Sequence changes in a minibinder against a bacterial tautomerase

The target is a bacterial tautomerase.

Target sequence: MPVIKIELTREGVTREQKQILIKGVTDLITETLNKDPHHTHVIIQEVELDNWGYAGEQGSVIREKALKQNNK

Starting binder sequence: PSRAERLAARLRRFMLRFIDRYSKENPRVKAEPEESDVEADVEEDEGGGIFIVLKFPHPRFAMVIVVEVYGDGDDDDDDNQ

The two are predicted to dock like this:
């Protein structure tokens, strides 16, 4: 029973974009592993930027630094 | 390449295209990670189970994908028979 868990920062990804994710990864599992898609589960978990850390920095801080580079 | 490696490569490609399209539609998330920037861990266990972790470490659009495939060494035939 394939389970795909997708964790992504909460960036305003729409319901339609999530549908694209679910369909797309399911099709890849079906095609690549020759599995019945009826057994495939996809879980999308959105994570607040404040709750996402990378290299010891909070995701919100990383994003703010990136925006400052673009604005200057 | 193994089944796990083929799946990981296809998932990486799909996710990069998704991120690219999303970034074009959302200016504050203008990150287009290259395929070489993606970190991939690909494992197969003794039973043929697959475990894939893809990390898209770009600061603007960090994403972790975990794929767990259960019982992949044998046919799944509970409802198919």
């Amino acid at each position: 029973m394939p389970v795909i868990k997708i964790e992504l920062t909460r960036e305003g990804v729409t319901r339609e974009q999530k549908q694209i994710l679910i369909k797309g990864v399911t099709d890849l599992i079906t095609e690549t592993l020759n599995k019945d898609p009826h057994h495939t589960h996809v879980i999308i978990q959105e994570v607040e930027l404040d709750n996402w850390g990378y290299a010891g920095e909070q995701g919100s801080v990383i994003r703010e630094k990136a925006l400052k580079q673009n604005n200057k | 390449p193994s089944r796990a490696e083929r799946l990981a490569a296809r998932l990486r490609r799909f996710m990069l295209r998704f991120i690219d399209r999303y970034s074009k539609e959302n200016p504050r998330v203008k990150a287009e990670p290259e395929e070489s920037d993606v970190e991939a861990d690909v494992e197969e266990d003794e039973g043929g189970g697959i475990f894939i972790v893809l990390k898209f470490p770009h600061p603007r659009f960090a994403m972790v994908i975990v794929v767990e495939v259960y019982g992949d060494g044998d046919d799944d035939d509970d409802d198919n028979q």

None of these binders has been made or assayed, so every structure and binding effect is a prediction.

1. The first mutant changes binder aspartate 72 to serine, and predicted affinity is about the same. Neither side chain makes lasting contact with the target from this loop position, so there is apparently little to lose. The starting design remains the parent, the best design so far, from which each mutant is made and against which it is judged.

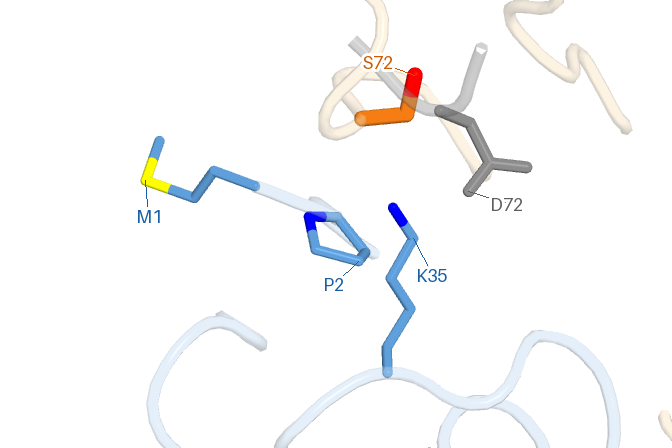
Binder aspartate 72 (gray) to serine (orange), with target Met1, Pro2 and Lys35 (blue) and the parent overlaid on the new pose. These views use one predicted model apiece and draw its polar contacts as dashes; the text follows the consensus of the predictions, so the two can differ.

2. Changing aspartate 72 to tyrosine also leaves predicted affinity essentially level. The larger side chain reaches target Met1, but resting a ring against the end of the target chain brings no evident benefit. The parent is kept.

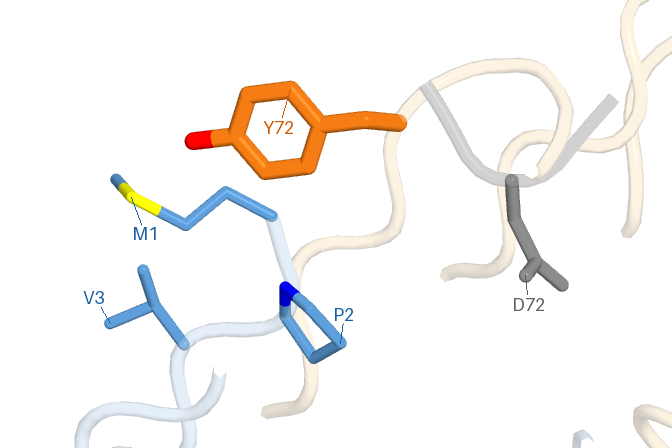
Aspartate 72 to tyrosine, overlaid beside target Met1, Pro2 and Val3.

3. This mutant combines tyrosine 22 to leucine with glycine 71 to alanine, and predicted affinity is higher. In the binder's first helix, Leu22 keeps the tyrosine's packing against target Val13 and Gln17 but gives up its contact and backbone hydrogen bond with Glu11. In a binder loop, Ala71 adds a methyl group against target Pro2. The binder shifts, and its third strand gains hydrogen bonds from the backbones of Ala62 and Val64 to target Arg63 and Thr9, while its Met63 meets target Glu11. Either change could be responsible, and both are carried into the new parent.

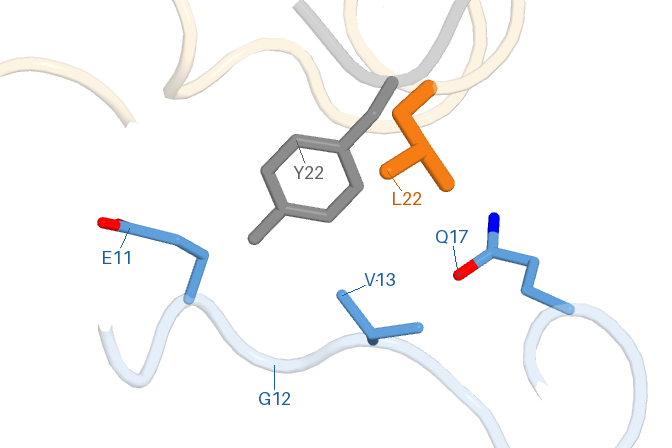
Tyrosine 22 to leucine, with target Glu11, Gly12, Val13 and Gln17.

4. With alanine 62 changed to isoleucine in the third strand, predicted affinity is lower. The backbone at this position now bonds to target Thr9 instead of Arg63, and binder Val64 loses its hold on Thr9. The bulky, branched side chain may disturb the pairing of binder and target strands. Ala62 stays.

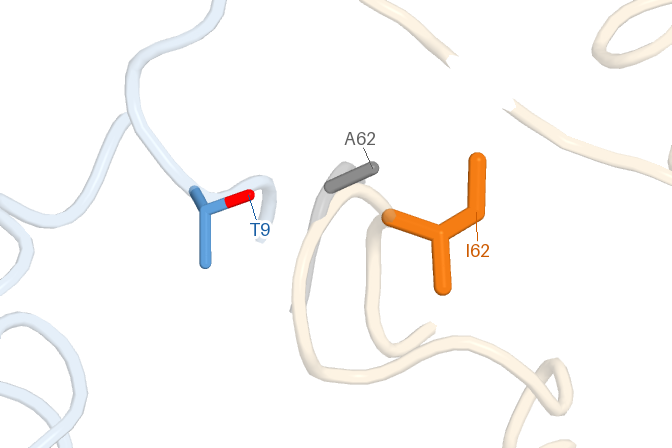
Alanine 62 to isoleucine, overlaid beside target Thr9.

5. Changing arginine 21 to proline lowers predicted affinity. The arginine only grazes target Ile20, but it lies in the first helix, where proline cannot donate the usual backbone hydrogen bond. A distorted helix would explain why binder Phe18 also loses contact with Ile20. The change is dropped.

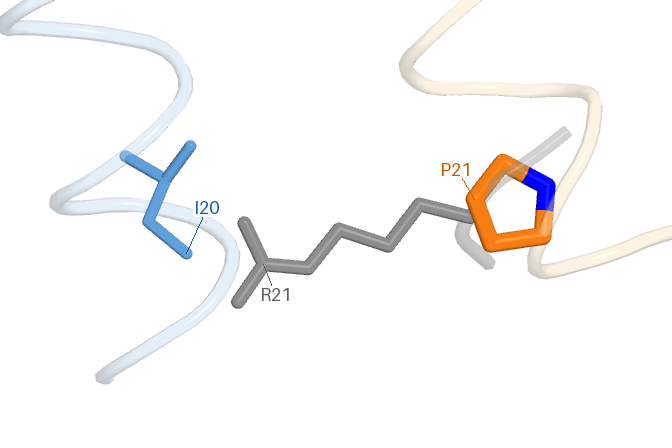
Arginine 21 to proline, with target Ile20.

6. Predicted affinity hardly moves when arginine 3 is changed to lysine. Early in the first helix, both long, positive side chains lie against target Leu33. The arginine's hydrogen bond to the Leu33 backbone disappears, while the backbone of binder Asp72 gains one to target Lys35. The lost bond seems dispensable or compensated, and the parent stands.

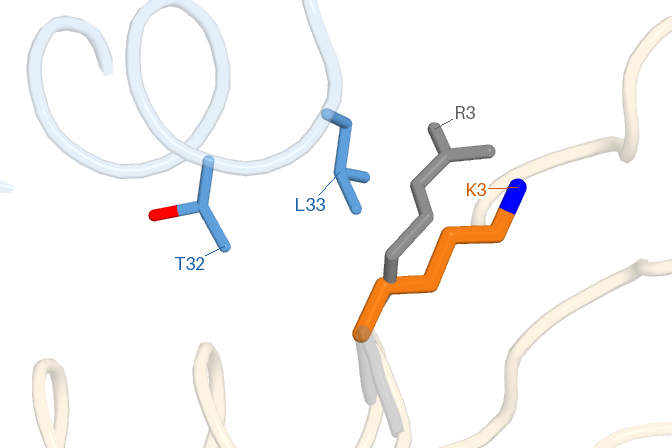
Arginine 3 to lysine, with target Thr32 and Leu33.

7. Leucine 22 to methionine and phenylalanine 61 to tyrosine together give lower predicted affinity. Met22 still touches target Gln17 but no longer Val13. On the third strand, Phe61 nestles among target Thr9, Leu49, Trp52, Gly59 and Ile62, whereas Tyr61 lies against Glu11 in a shifted pose. Both positions lose nonpolar packing, so either could account for the decline. Neither change is kept.

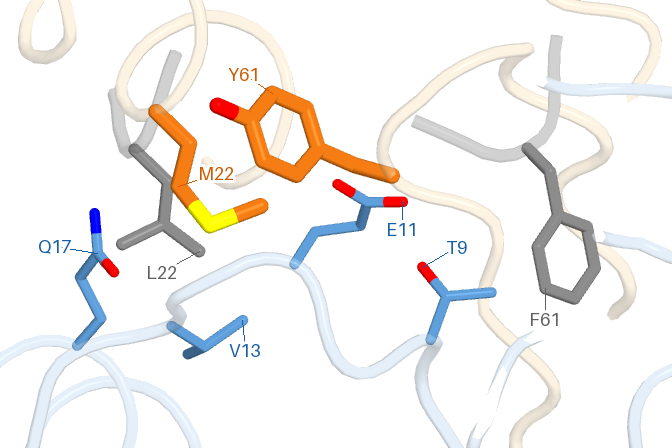
Leucine 22 to methionine and phenylalanine 61 to tyrosine, overlaid beside target Thr9, Glu11, Val13 and Gln17.

8. When leucine 7 is changed to tryptophan, predicted affinity is much lower. From the first helix, both residues contact target Leu28, Ile29, Thr32 and Leu33, but the mutant loses the hydrogen bond from binder Arg10 to Thr32. The large ring may keep the helices from fitting closely, although the contacts alone do not explain so steep a fall. Leu7 is retained.

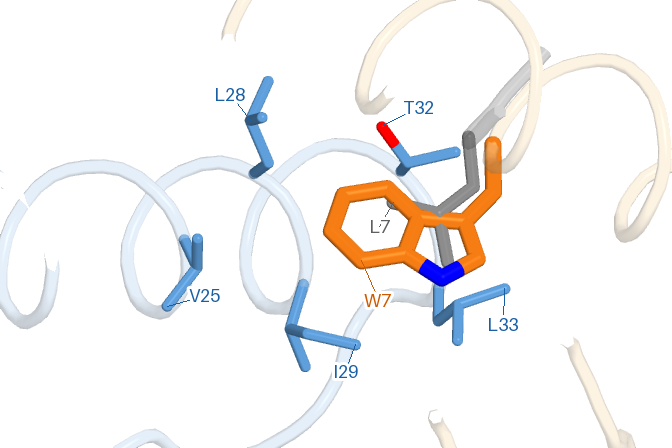
Leucine 7 to tryptophan, with target Val25, Leu28, Ile29, Thr32 and Leu33.

9. A mutant pairing alanine 71 to glycine with aspartate 72 to asparagine has lower predicted affinity. The binder loop lets go of target Pro2, the pose shifts, and the third-strand contacts gained in mutant 3 disappear. Since position 72 tolerates serine and tyrosine in the starting design, the missing methyl group at 71 is the likelier cause, though it is not tested alone. Both changes are discarded.

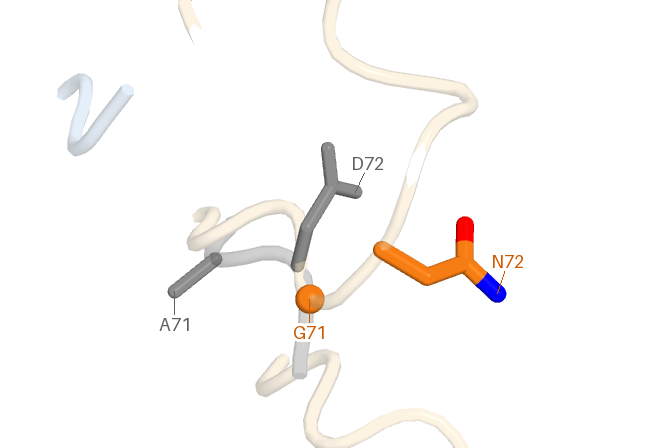
Alanine 71 to glycine and aspartate 72 to asparagine, with the parent overlaid on the new pose.

10. Methionine 15 to arginine, in the first helix, lowers predicted affinity. Methionine rests against target Leu21, while arginine finds no stable partner. The binder moves, breaking the backbone pairing of its Val64 with target Thr9. A charged group is probably poorly suited to this nonpolar surface, and Met15 stays.

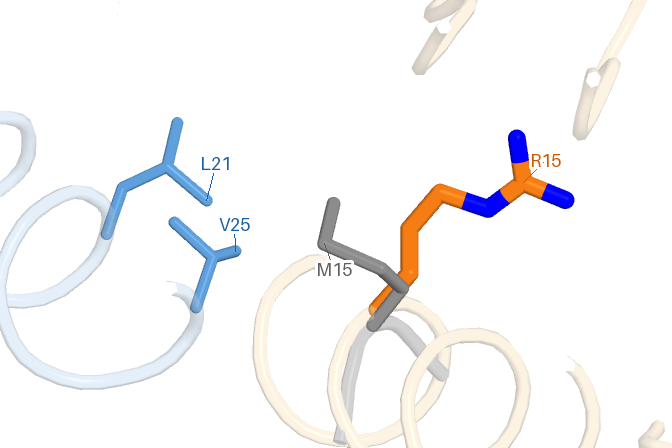
Methionine 15 to arginine, with target Leu21 and Val25.

11. Changing lysine 30 to histidine makes no appreciable difference to predicted affinity. Neither residue engages the target consistently from this loop. New contacts appear elsewhere, including binder Met63 against target Leu8, but bring no clear gain, and the parent is unchanged.

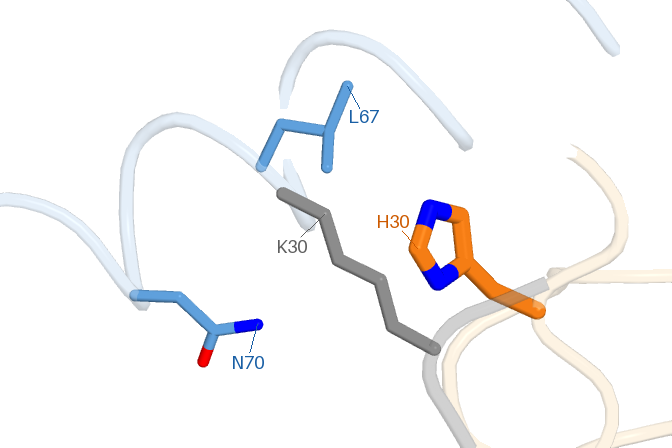
Lysine 30 to histidine, with target Leu67 and Asn70.

12. With proline 57 changed to arginine in the second strand, predicted affinity is higher. Proline has no regular partner, whereas arginine reaches target Tyr54, whose aromatic ring suits a long side chain with a flat, positive tip. The binder resettles, with the backbones of its Pro59 and Arg60 bonding to target Arg63 in place of Ala62, and its Met15 leaving target Leu21. The gain may reflect the new contact, relief from proline's constraint on the strand, or both. This mutant becomes the parent.

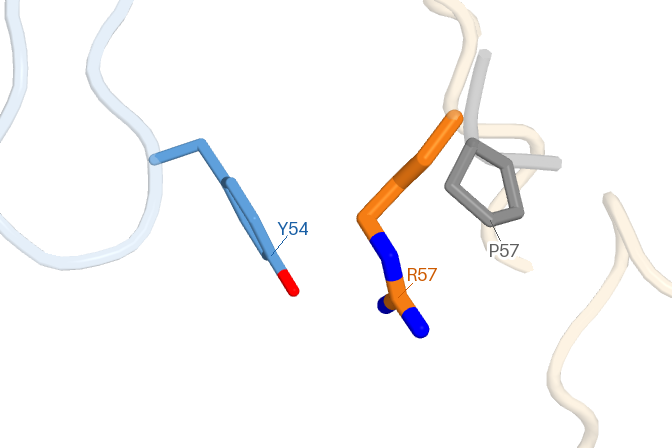
Proline 57 to arginine, with target Tyr54.

13. Arginine 28 to aspartate, combined with valine 64 to lysine, gives lower predicted affinity. Loop position 28 only skims the target in either form. Lys64 preserves the backbone pairing with target Glu7 but loses valine's packing against Trp52, and binder Arg57 parts from target Tyr54. Lost packing on these rings is a plausible cause, but the changes cannot be judged separately. Neither is kept.

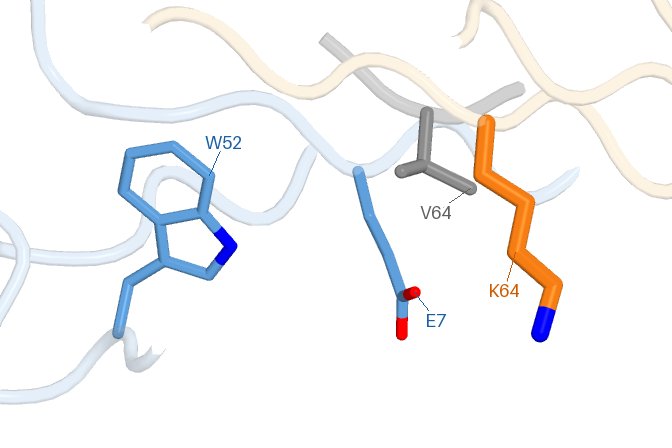
Valine 64 to lysine, with target Glu7 and Trp52.

14. Changing phenylalanine 14 to glutamine makes predicted affinity far lower. In the parent, the ring extends from the first helix over target Leu21, Gly24, Val25 and Leu28, where glycine's lack of a side chain leaves room for it. A smaller, polar glutamine presumably cannot fill this nonpolar hollow. The mutant cannot be placed reliably on the target, so its own contacts are unknown. Phe14 stays.

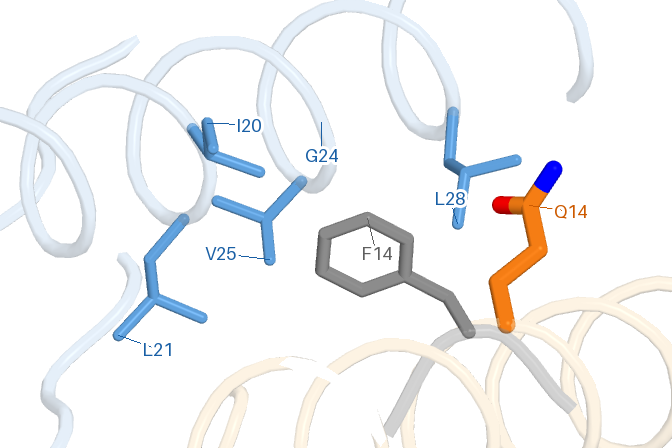
Phenylalanine 14 to glutamine, laid onto the parent's pose beside target Ile20, Leu21, Gly24, Val25 and Leu28.

15. For methionine 63 to phenylalanine, predicted affinity is lower. From the third strand, methionine touches both Ile6 and Leu8 of the target, while phenylalanine keeps only Leu8. A flexible chain seems to fit here better than a rigid ring, and the return of binder Met15 to target Leu21 does not compensate. The parent is kept.

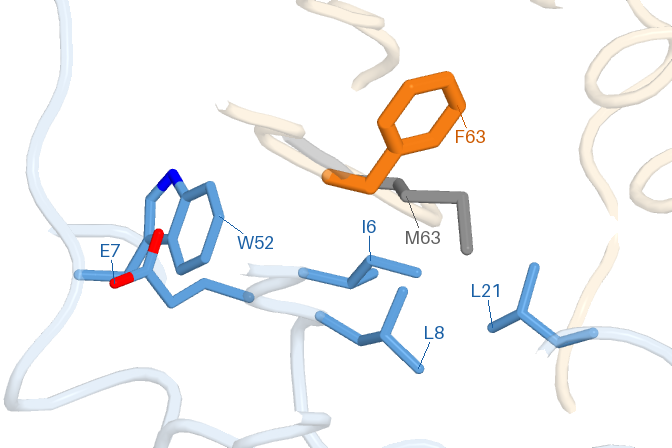
Methionine 63 to phenylalanine, with target Ile6, Glu7, Leu8, Leu21 and Trp52.

16. This mutant carries arginine 57 to glutamine and isoleucine 65 to aspartate, and its predicted affinity is lower. Gln57 loses the contact with target Tyr54, and the pose shifts. On the third strand, Asp65 forms a backbone hydrogen bond with target Glu7, but gives up isoleucine's packing on Ile6 and brings its negative charge close to that of Glu7. Either change could be costly, and both are dropped.

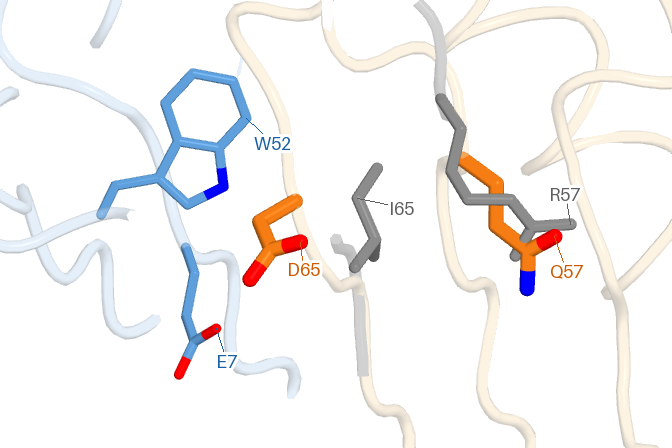
Arginine 57 to glutamine and isoleucine 65 to aspartate, overlaid beside target Glu7 and Trp52.

17. Changing glutamate 25 to arginine along with proline 59 to glutamate lowers predicted affinity. In the first helix, Arg25 merely brushes target Gln17, to which the glutamate forms a hydrogen bond. Nearby, binder Leu22 loses Gln17 and binder Asn26 loses its bond to the backbone of target Gly12. In the loop, Glu59 still touches target Ala66 but lacks the backbone bond to Arg63. Losses at either site could explain the result, so neither change can be singled out. The parent stands.

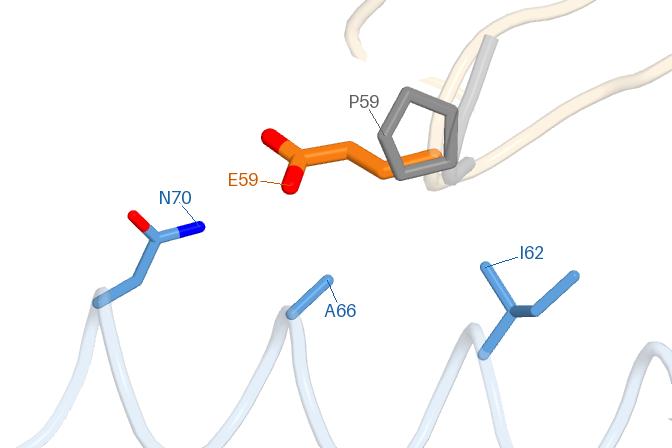
Proline 59 to glutamate, with target Ile62, Ala66 and Asn70.

The best design overall is mutant 12, which carries tyrosine 22 to leucine, glycine 71 to alanine and proline 57 to arginine. Its predicted affinity is much higher than that of the starting design, and its interface is modelled with confidence.

Final binder sequence: PSRAERLAARLRRFMLRFIDRLSKENPRVKAEPEESDVEADVEEDEGGGIFIVLKFRHPRFAMVIVVEVYADGDDDDDDNQ

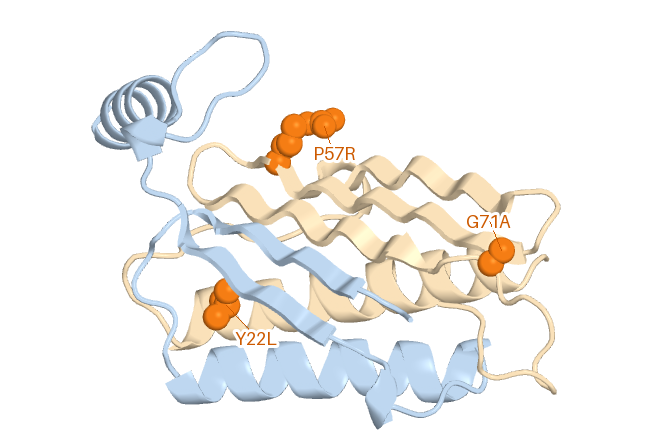
The final complex, with the target pale blue, the binder pale orange and the side chains that differ from the start as orange spheres.

The predictions favor a binder that lays a closely fitted nonpolar helix face along the target helix from Gln17 to Leu33. Binder Leu7, Leu11, Phe14, Phe18 and Leu22 form that face, flanked by hydrogen bonds from Arg10 to target Thr32 and from Glu25 to target Gln17. The strongest preferences are for leucine over the larger tryptophan at position 7, and for an aromatic ring over polar glutamine at 14.

They also favor a binder strand, from Ala62 to Glu68, that pairs its backbone with the target strand from Thr9 to Val3. Small alanine suits position 62 and flexible methionine suits 63. In the neighboring strand, arginine at 57 is preferred to proline and reaches target Tyr54. Support for Leu22, Phe61, Val64, Ile65 and Ala71 in the binder comes from paired changes and is less certain, while positions 3, 30 and 72 tolerate the single changes tried.

The predictions argue against proline within the binding helix, added bulk at binder positions 7, 62 and 63, and polar or charged side chains facing the target's nonpolar surfaces, probably including an acidic residue beside target Glu7.